# Substitutions in a minibinder against Arthrobacter polyketide cyclase

The target was a polyketide cyclase from Arthrobacter.

Target sequence: MDSYGGRALICAAPETVWTVITDSSGYPEWDSGIAGPIGDIGHEQSIRVRPAGLARPVTVAVHRYGDDAMSWTFRLPGKLFKAVRTITVRAEHGKTRLVVRDDFTGPLRTLIQKHNPGLSRSADRFACGVRARAEKLS

Starting binder sequence: DEKDEERYDEILEKAAEKIKEALKESSDGGGPETSERVSRAIDKVLQKYKKRDARPNVSEVFQDLINALLDIVDEEEERRRRS

Computed backbone of the complex, before any changes:
């Protein structure tokens, strides 16, 4: 398993941070690392997402754990590859701690990362983008 | 010319073997039907490059193989939505 993380301490309320992450229509207004439209995160369990650096959208499963955590899961057939993004939001001494973690599993994970080198930085890019957007809105 | 053509064939076969080896390493990776679909998708992509008088590029072949696997995912998602 290969894991990559992005973390941010955000000068905004946890509710504002969560709203940035879950407002699908707002995604074009900030740098999330997603190129093009994103499906309705708040309403659908399966959405289309086009990551930056990929020429076509992929289907991603979304699972919410209350109001402060969610996961995005992508799979190839035969368990050849699995990518899981975990997003957590937590109040921390008058600020908000955002943690984004990408976990890659399966026998193709090294080959896929070799041909998509931006994958190792995508969680950090997302966390930084959420921070910038949330602080602007506050 | 003939030497270049043989090298292209070797590159394509090596890419296919890497994917098929990865499928074997995923011992829990679906049943025989999934393995057969993946193998057919690999072979179809390789046949495309074998018929072209084009210089093979490992990255380009890899992208086509990944897209063929994504087609399988999209087909299964579409079938599930109709059920």
């Amino acid at each position: 398993m290969d894991s990559y993380g992005g973390r941010a301490l955000i000068c905004a309320a946890p509710e504002t941070v969560w709203t940035v992450i879950t407002d699908s229509s707002g995604y074009p207004e900030w740098d999330s690392g997603i190129a093009g439209p994103i499906g309705d995160i708040g309403h659908e369990q399966s959405i289309r997402v086009r990551p930056a650096g990929l020429a076509r959208p992929v289907t991603v499963a979304v699972h919410r754990y209350g109001d402060d955590a969610m996961s995005w899961t992508f799979r190839l057939p035969g368990k050849l590859f699995k990518a899981v993004r975990t997003i957590t939001v937590r109040a921390e001494h008058g600020k908000t701690r955002l943690v984004v973690r990408d976990d890659f599993t399966g026998p193709l994970r090294t080959l896929i990362q070799k041909h998509n080198p931006g994958l190792s930085r995508s969680a950090d890019r997302f966390a930084c983008g959420v921070r910038a957007r949330a602080e602007k809105l506050s | 010319d003939e030497k270049d053509e043989e090298r292209y064939d070797e590159i394509l076969e090596k890419a296919a073997e890497k994917i098929k080896e990865a499928l074997k390493e995923s011992s829990d990776g679906g049943g025989p039907e999934t393995s057969e679909r993946v193998s057919r998708a690999i072979d179809k992509v390789l046949q495309k490059y074998k018929k072209r008088d084009a210089r093979p590029n490992v990255s380009e072949v890899f992208q086509d193989l990944i897209n063929a696997l994504l087609d399988i995912v999209d087909e299964e998602e579409e079938r599930r939505r109709r059920s």

All structures and binding outcomes described here were computed rather than measured.

(1) V38W+F62K+I66Y+L69I was predicted to weaken binding greatly relative to the starting design, which remained the baseline. The original residues had touched target P77 (V38), target L111, I112 and H115 (F62), target I112 (I66), and target L76 and L80 (L69). The candidate could not be placed reliably on the target. Added charge and bulk may have disrupted this largely nonpolar face.

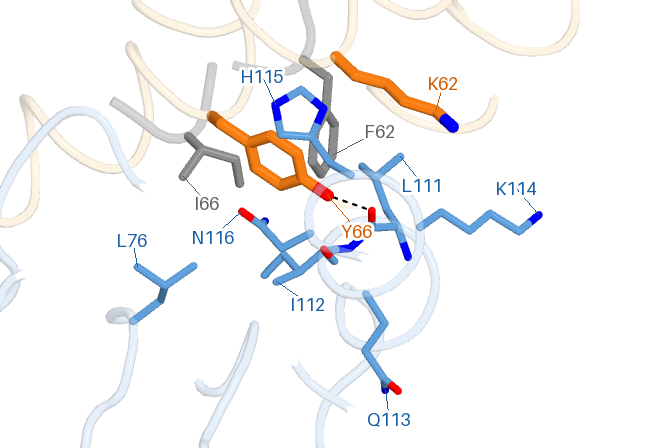
I66Y and F62K near target L111, I112 and H115, with old side chains gray, new ones orange and target residues blue. The close-ups each come from a single predicted structure, whose polar contacts are dashed; some don't hold up in repeat predictions, and the text doesn't count them.

(2) L23E+V73D was a far poorer predicted binder. L23 in binder helix 1 had rested against target L80, and V73 in helix 3 against target P77. No dependable binding mode emerged, possibly because carboxylates are costly to bury against nonpolar side chains.

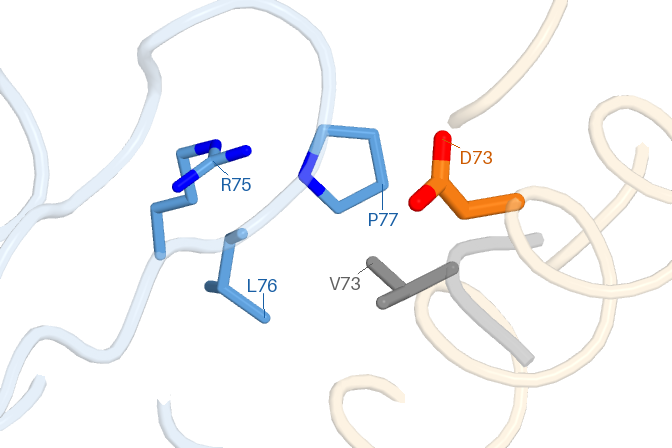
V73D beside target R75, L76 and P77.

(3) G30T+D53E+V58E+V73Q was predicted to strengthen binding and became the baseline. In the binder's loops, T30 gained a contact with target G78, while position 53 still had no stable partner. V58 had only grazed target H115, whereas E58 lay against it and formed a salt bridge with target K114. Q73 traded valine's packing for light contact with target R75, L76 and P77. T30 and E58 plausibly supplied the gain, although neither was tested alone.

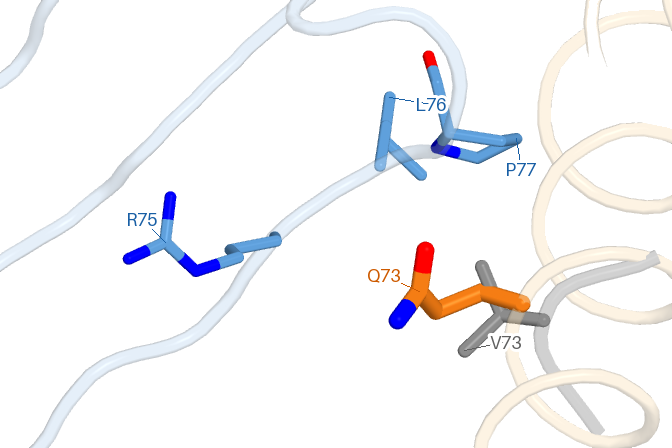
V73Q beside target R75, L76 and P77.

(4) D71E+Q73R was computed to be unfavorable. R73 hydrogen-bonded to the backbone of target T59 and R75, but the longer E71 lost aspartate's salt bridge with target R56. Binder N67 also lost its hydrogen bond to target R56, and binder D74 its salt bridge with target R48. Loosening the hold on these arginines may have outweighed the new bonds.

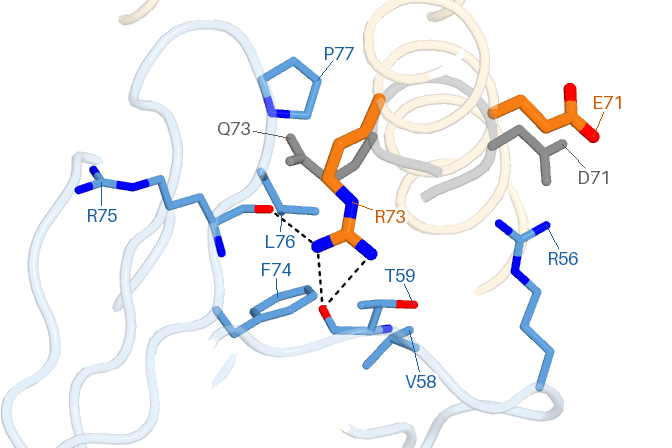
Q73R and D71E with target R56, T59 and R75.

(5) A22P+G29T left predicted binding about the same and was not retained. P22 touched target P107 as alanine had, and T29 met target K79 more fully than glycine. Binder S26 meanwhile lost contact with that lysine, so gains and losses may have cancelled.

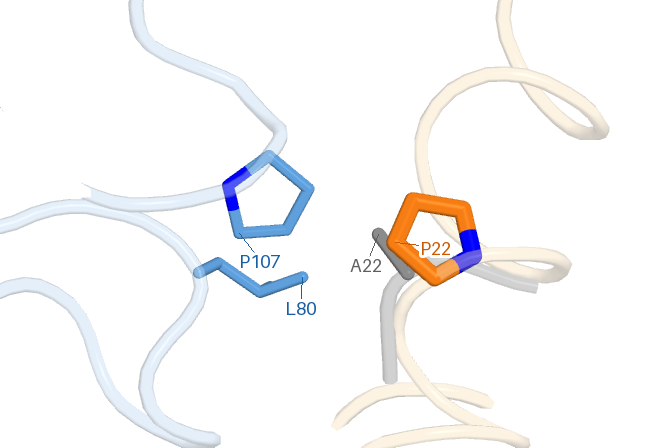
A22P near target L80 and P107.

(6) L70K+Q73N was predicted to diminish binding sharply. L70 had nestled among target R56, V58, F74 and L76, but K70 reached only V58, and binder D74 lost its salt bridge with target R56. N73, like glutamine, made only light contact. Lysine probably suited neither the hydrophobic patch nor the neighboring arginine.

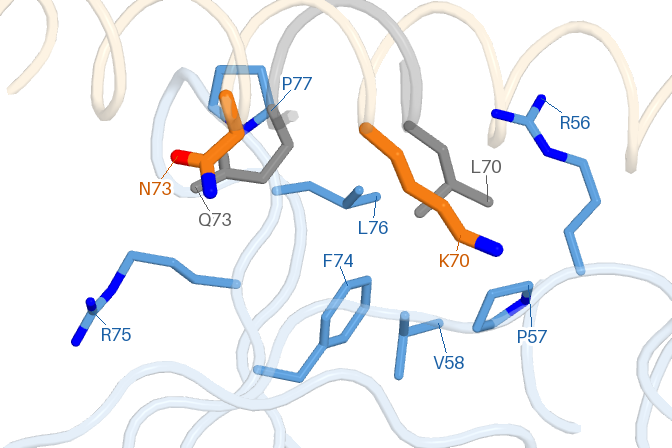
L70K and Q73N with target R56, V58, F74 and P77.

(7) V38I+L70I was a better predicted binder, and both substitutions were carried forward. In binder helix 2, the larger I38 kept target P77 and also reached target L80. I70 gave up target L76 but held target R56, V58 and F74, while binder N67 added packing against that arginine. The pair may have improved the fit while preserving nonpolar character.

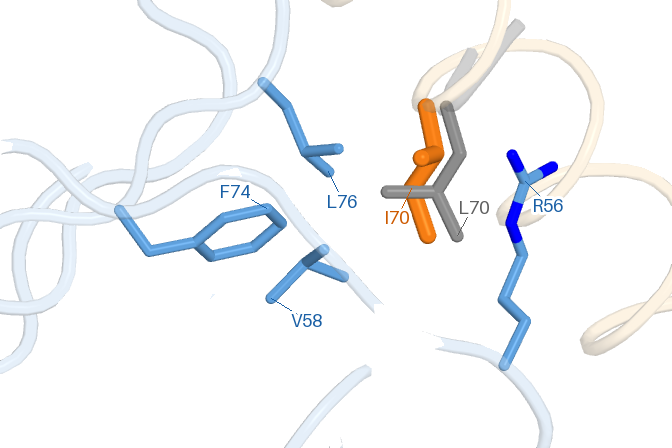
L70I among target R56, V58, F74 and L76.

(8) A15F+Q63H was computed to be roughly neutral, and the baseline stood. Neither original residue had a stable target partner. F15 reached target L111 and H115, and H63 brushed target N116, but binder E58 lost its packing against target H115. The new ring may merely have exchanged one contact for another.

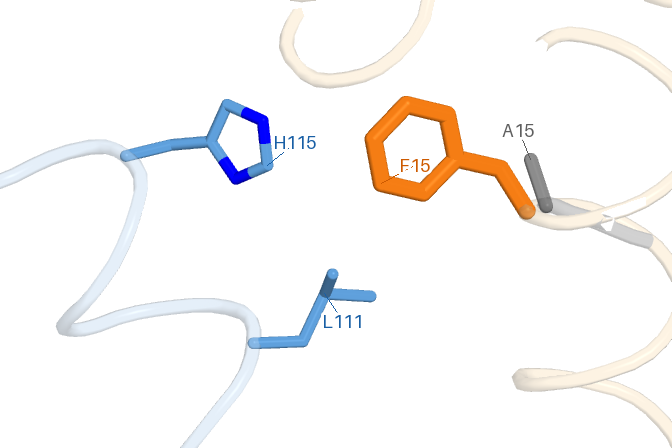
A15F beside target L111 and H115.

(9) E25F+F62L+N67Q+I70V was predicted to weaken binding. F25 found no lasting partner where glutamate had grazed target P107, and the smaller L62 lost target I112. Target R56 lost its backbone hydrogen bond with binder position 67, its packing with position 70 and its salt bridge with D74. Thinner contact at both sites was a likely cause.

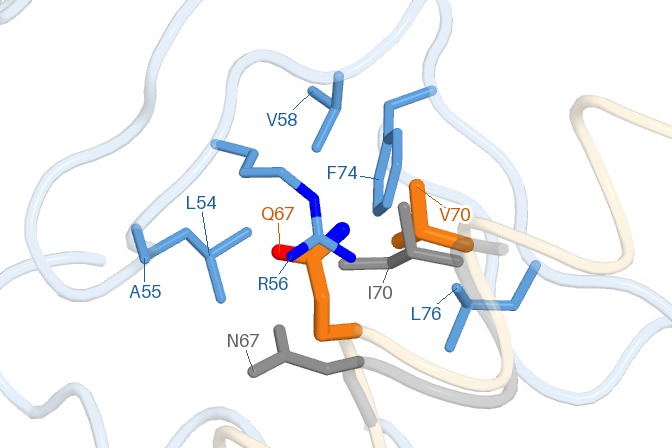
I70V and N67Q near target R56, V58 and F74.

(10) A22D+F62M+N67I+I70M gave a poorer predicted binder. M70 extended its contacts to target L54, but D22 lost target L108, M62 lost target I112, and I67 lacked the backbone hydrogen bond to target R56. Methionine's extra reach at position 70 apparently did not compensate.

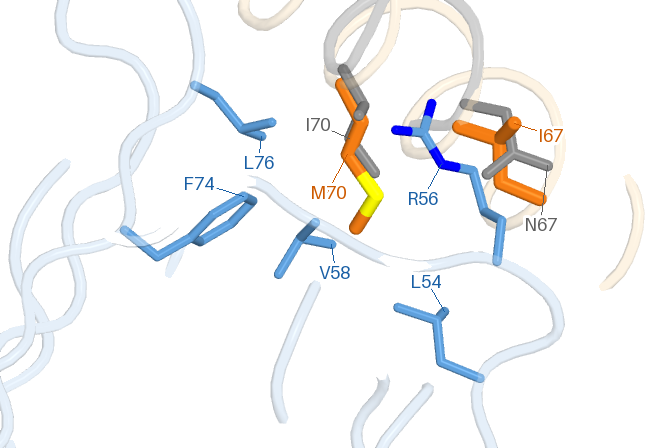
I70M and N67I near target L54, R56, V58 and F74.

(11) K18Q+E76D was predicted to boost binding and became the baseline. Q18 kept lysine's contact with target L111 while removing a positive charge near target K114. D76 had no stable contact where glutamate had skimmed target P77. Reduced repulsion was a possible but uncertain explanation, since binder K14 now lay close to the same target lysine.

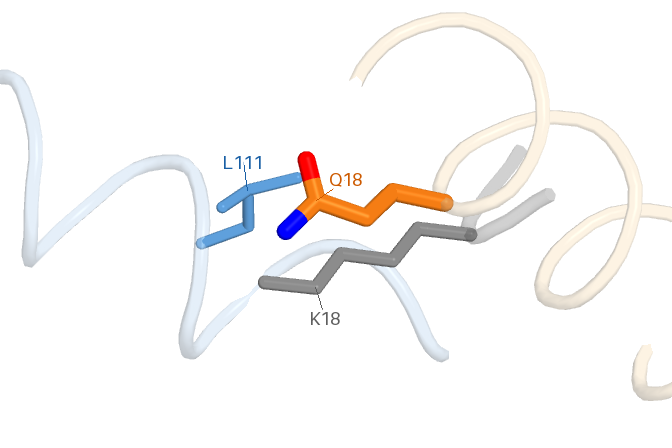
K18Q beside target L111.

(12) R37G+Q63H was computed to be unfavorable. Q63 had lightly touched target L54, whereas H63 hydrogen-bonded to target N116 and the backbone of target H115. Position 37 had no stable partner in either form, so the contacts did not explain the result. Glycine may have destabilized binder helix 2.

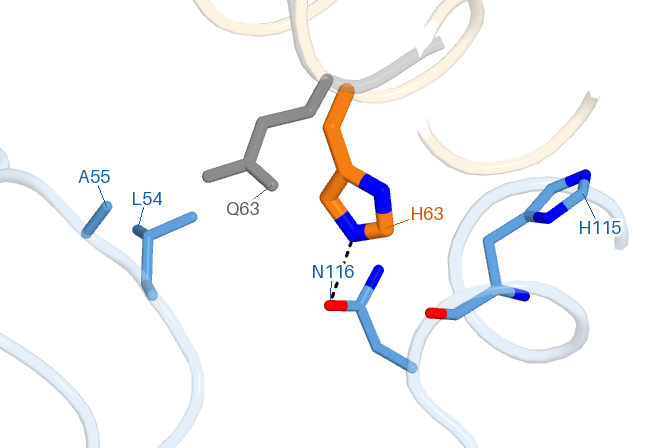
Q63H with target L54, H115 and N116.

(13) I66E+Q73F was predicted to diminish binding. F73 kept contact with target R75 and added target T59, while E66 exchanged packing against target I112 for a hydrogen bond to target N116. Placing a charge at a hydrophobic contact may have cost more than these additions returned.

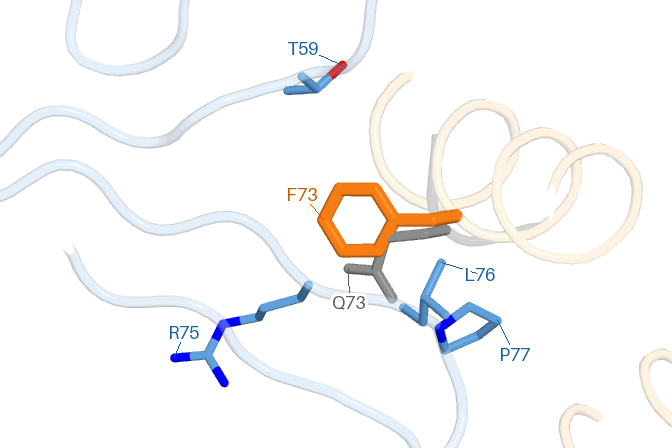
Q73F beside target T59 and R75.

(14) Q18F+A22K was a poorer predicted binder. F18 added target L108 to the existing contact with target L111, and K22 touched target P107 and L108 as alanine had. However, binder E25 lost target P107, and binder T30 lost its hydrogen bond to the backbone of target G78. The larger side chains may have displaced helix 1 and the following loop.

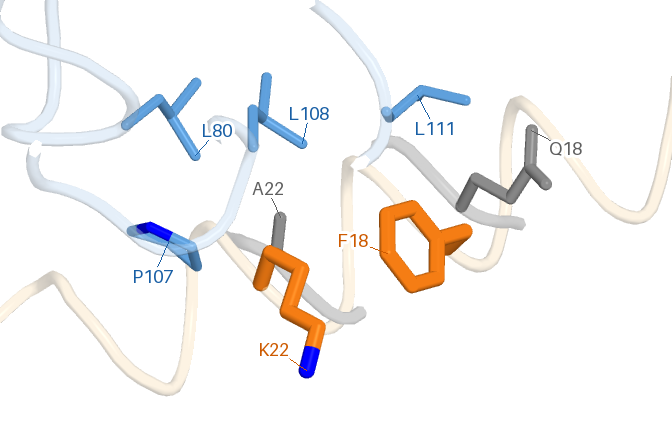
A22K and Q18F near target P107, L108 and L111.

(15) L23H+F62Y+N67R+E77Q was predicted to weaken binding. Y62 preserved the ring's contacts and added a hydrogen bond to target N116, and Q77 met target T59 more fully. In contrast, H23 nearly lost target L80, and R67 lay against target R56 without the former backbone hydrogen bond. Poorer nonpolar packing and adjacent positive charges could both have contributed.

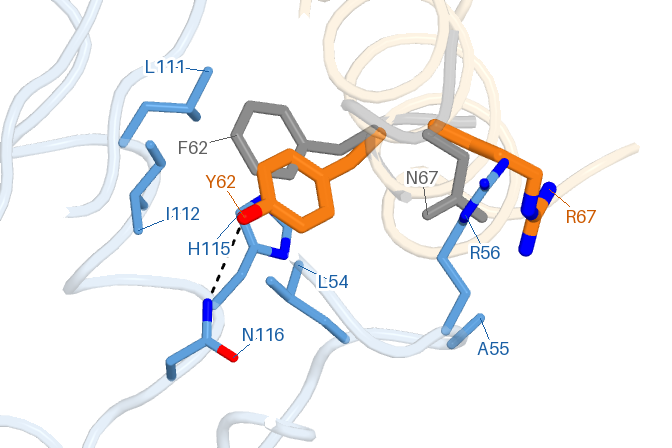
F62Y and N67R with target R56, L111, I112, H115 and N116.

(16) S26V+G29S made little difference to predicted binding and was not adopted. V26 lost serine's hydrogen bond to the backbone of target G78, kept target K79 and gained target P107. S29 firmed up a marginal contact with target K79. Added packing seemingly offset the missing bond.

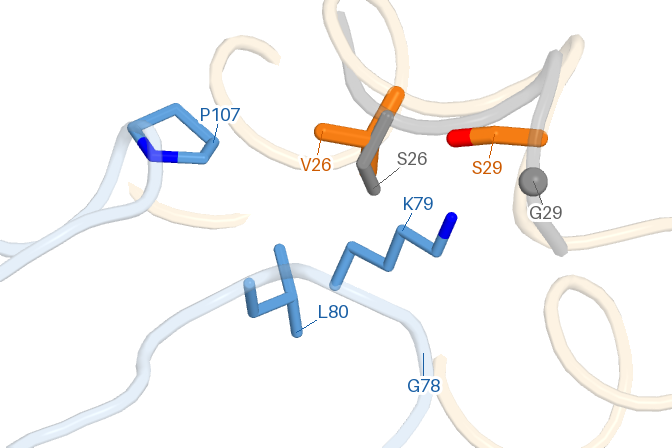
S26V and G29S near target G78, K79 and P107.

(17) K14Y+A22Y+F62M+I66F was computed to be unfavorable. Y14 removed the charge near target K114 but found no partner. Y22 reached target K79 and L80, bonding to the lysine's backbone, but left target L108. F66 kept target I112, whereas M62 lost it. Binder Q18, L23 and E25 also lost their contacts, suggesting that the added bulk had shifted helix 1.

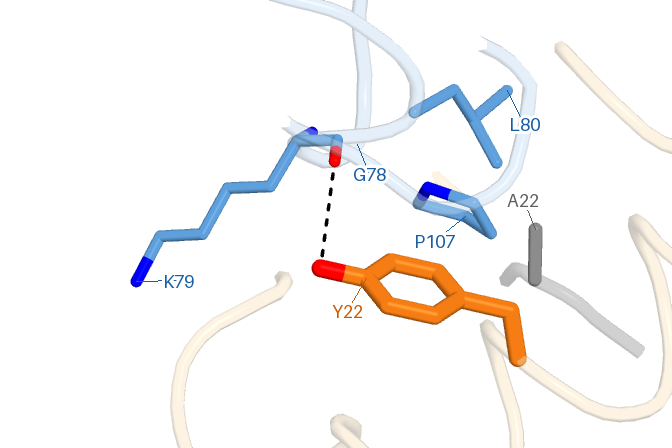
A22Y near target K79, L80 and P107, with the old binder superimposed on the new pose.

The best design was candidate 11, which carried K18Q+G30T+V38I+D53E+V58E+L70I+V73Q+E76D. It was a far better predicted binder than the starting design, and its interface was modelled with confidence.

Final binder sequence: DEKDEERYDEILEKAAEQIKEALKESSDGTGPETSERISRAIDKVLQKYKKREARPNESEVFQDLINALIDIQDEDEERRRRS

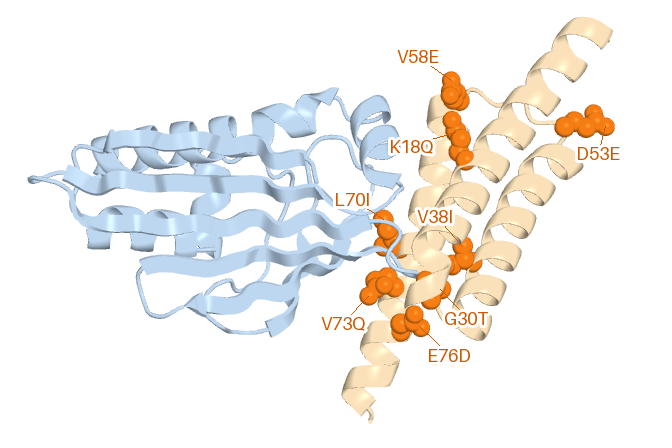
The final complex, with the target pale blue, the binder pale orange and side chains that differ from the start shown as orange spheres.

Overall, the predictions favored a closely fitted hydrophobic center. Aliphatic binder residues L23, I38, L69 and I72 covered target L76, P77 and L80, and binder I70 sat against target V58 and F74. Binder F62 and I66 met the target helix bearing L111, I112 and H115, and only aromatic residues at position 62 reached all three. Around this center, the favored design had complementary polar groups: D71 and D74 for target R56, D74 also for target R48, E58 for target K114, and a neutral Q18 nearby. Binder N67 supported a backbone hydrogen bond with target R56, and binder S26 and T30 bonded to the backbone of target G78, although valine was tolerated at position 26 alongside G29S.

The predictions disfavored candidates with charges at binder positions 23, 62, 66 or 70, large or charged residues at position 22, glycine at helical position 37, or a loosened hold on target R56. Because every candidate combined substitutions, these preferences remained inferences about individual positions.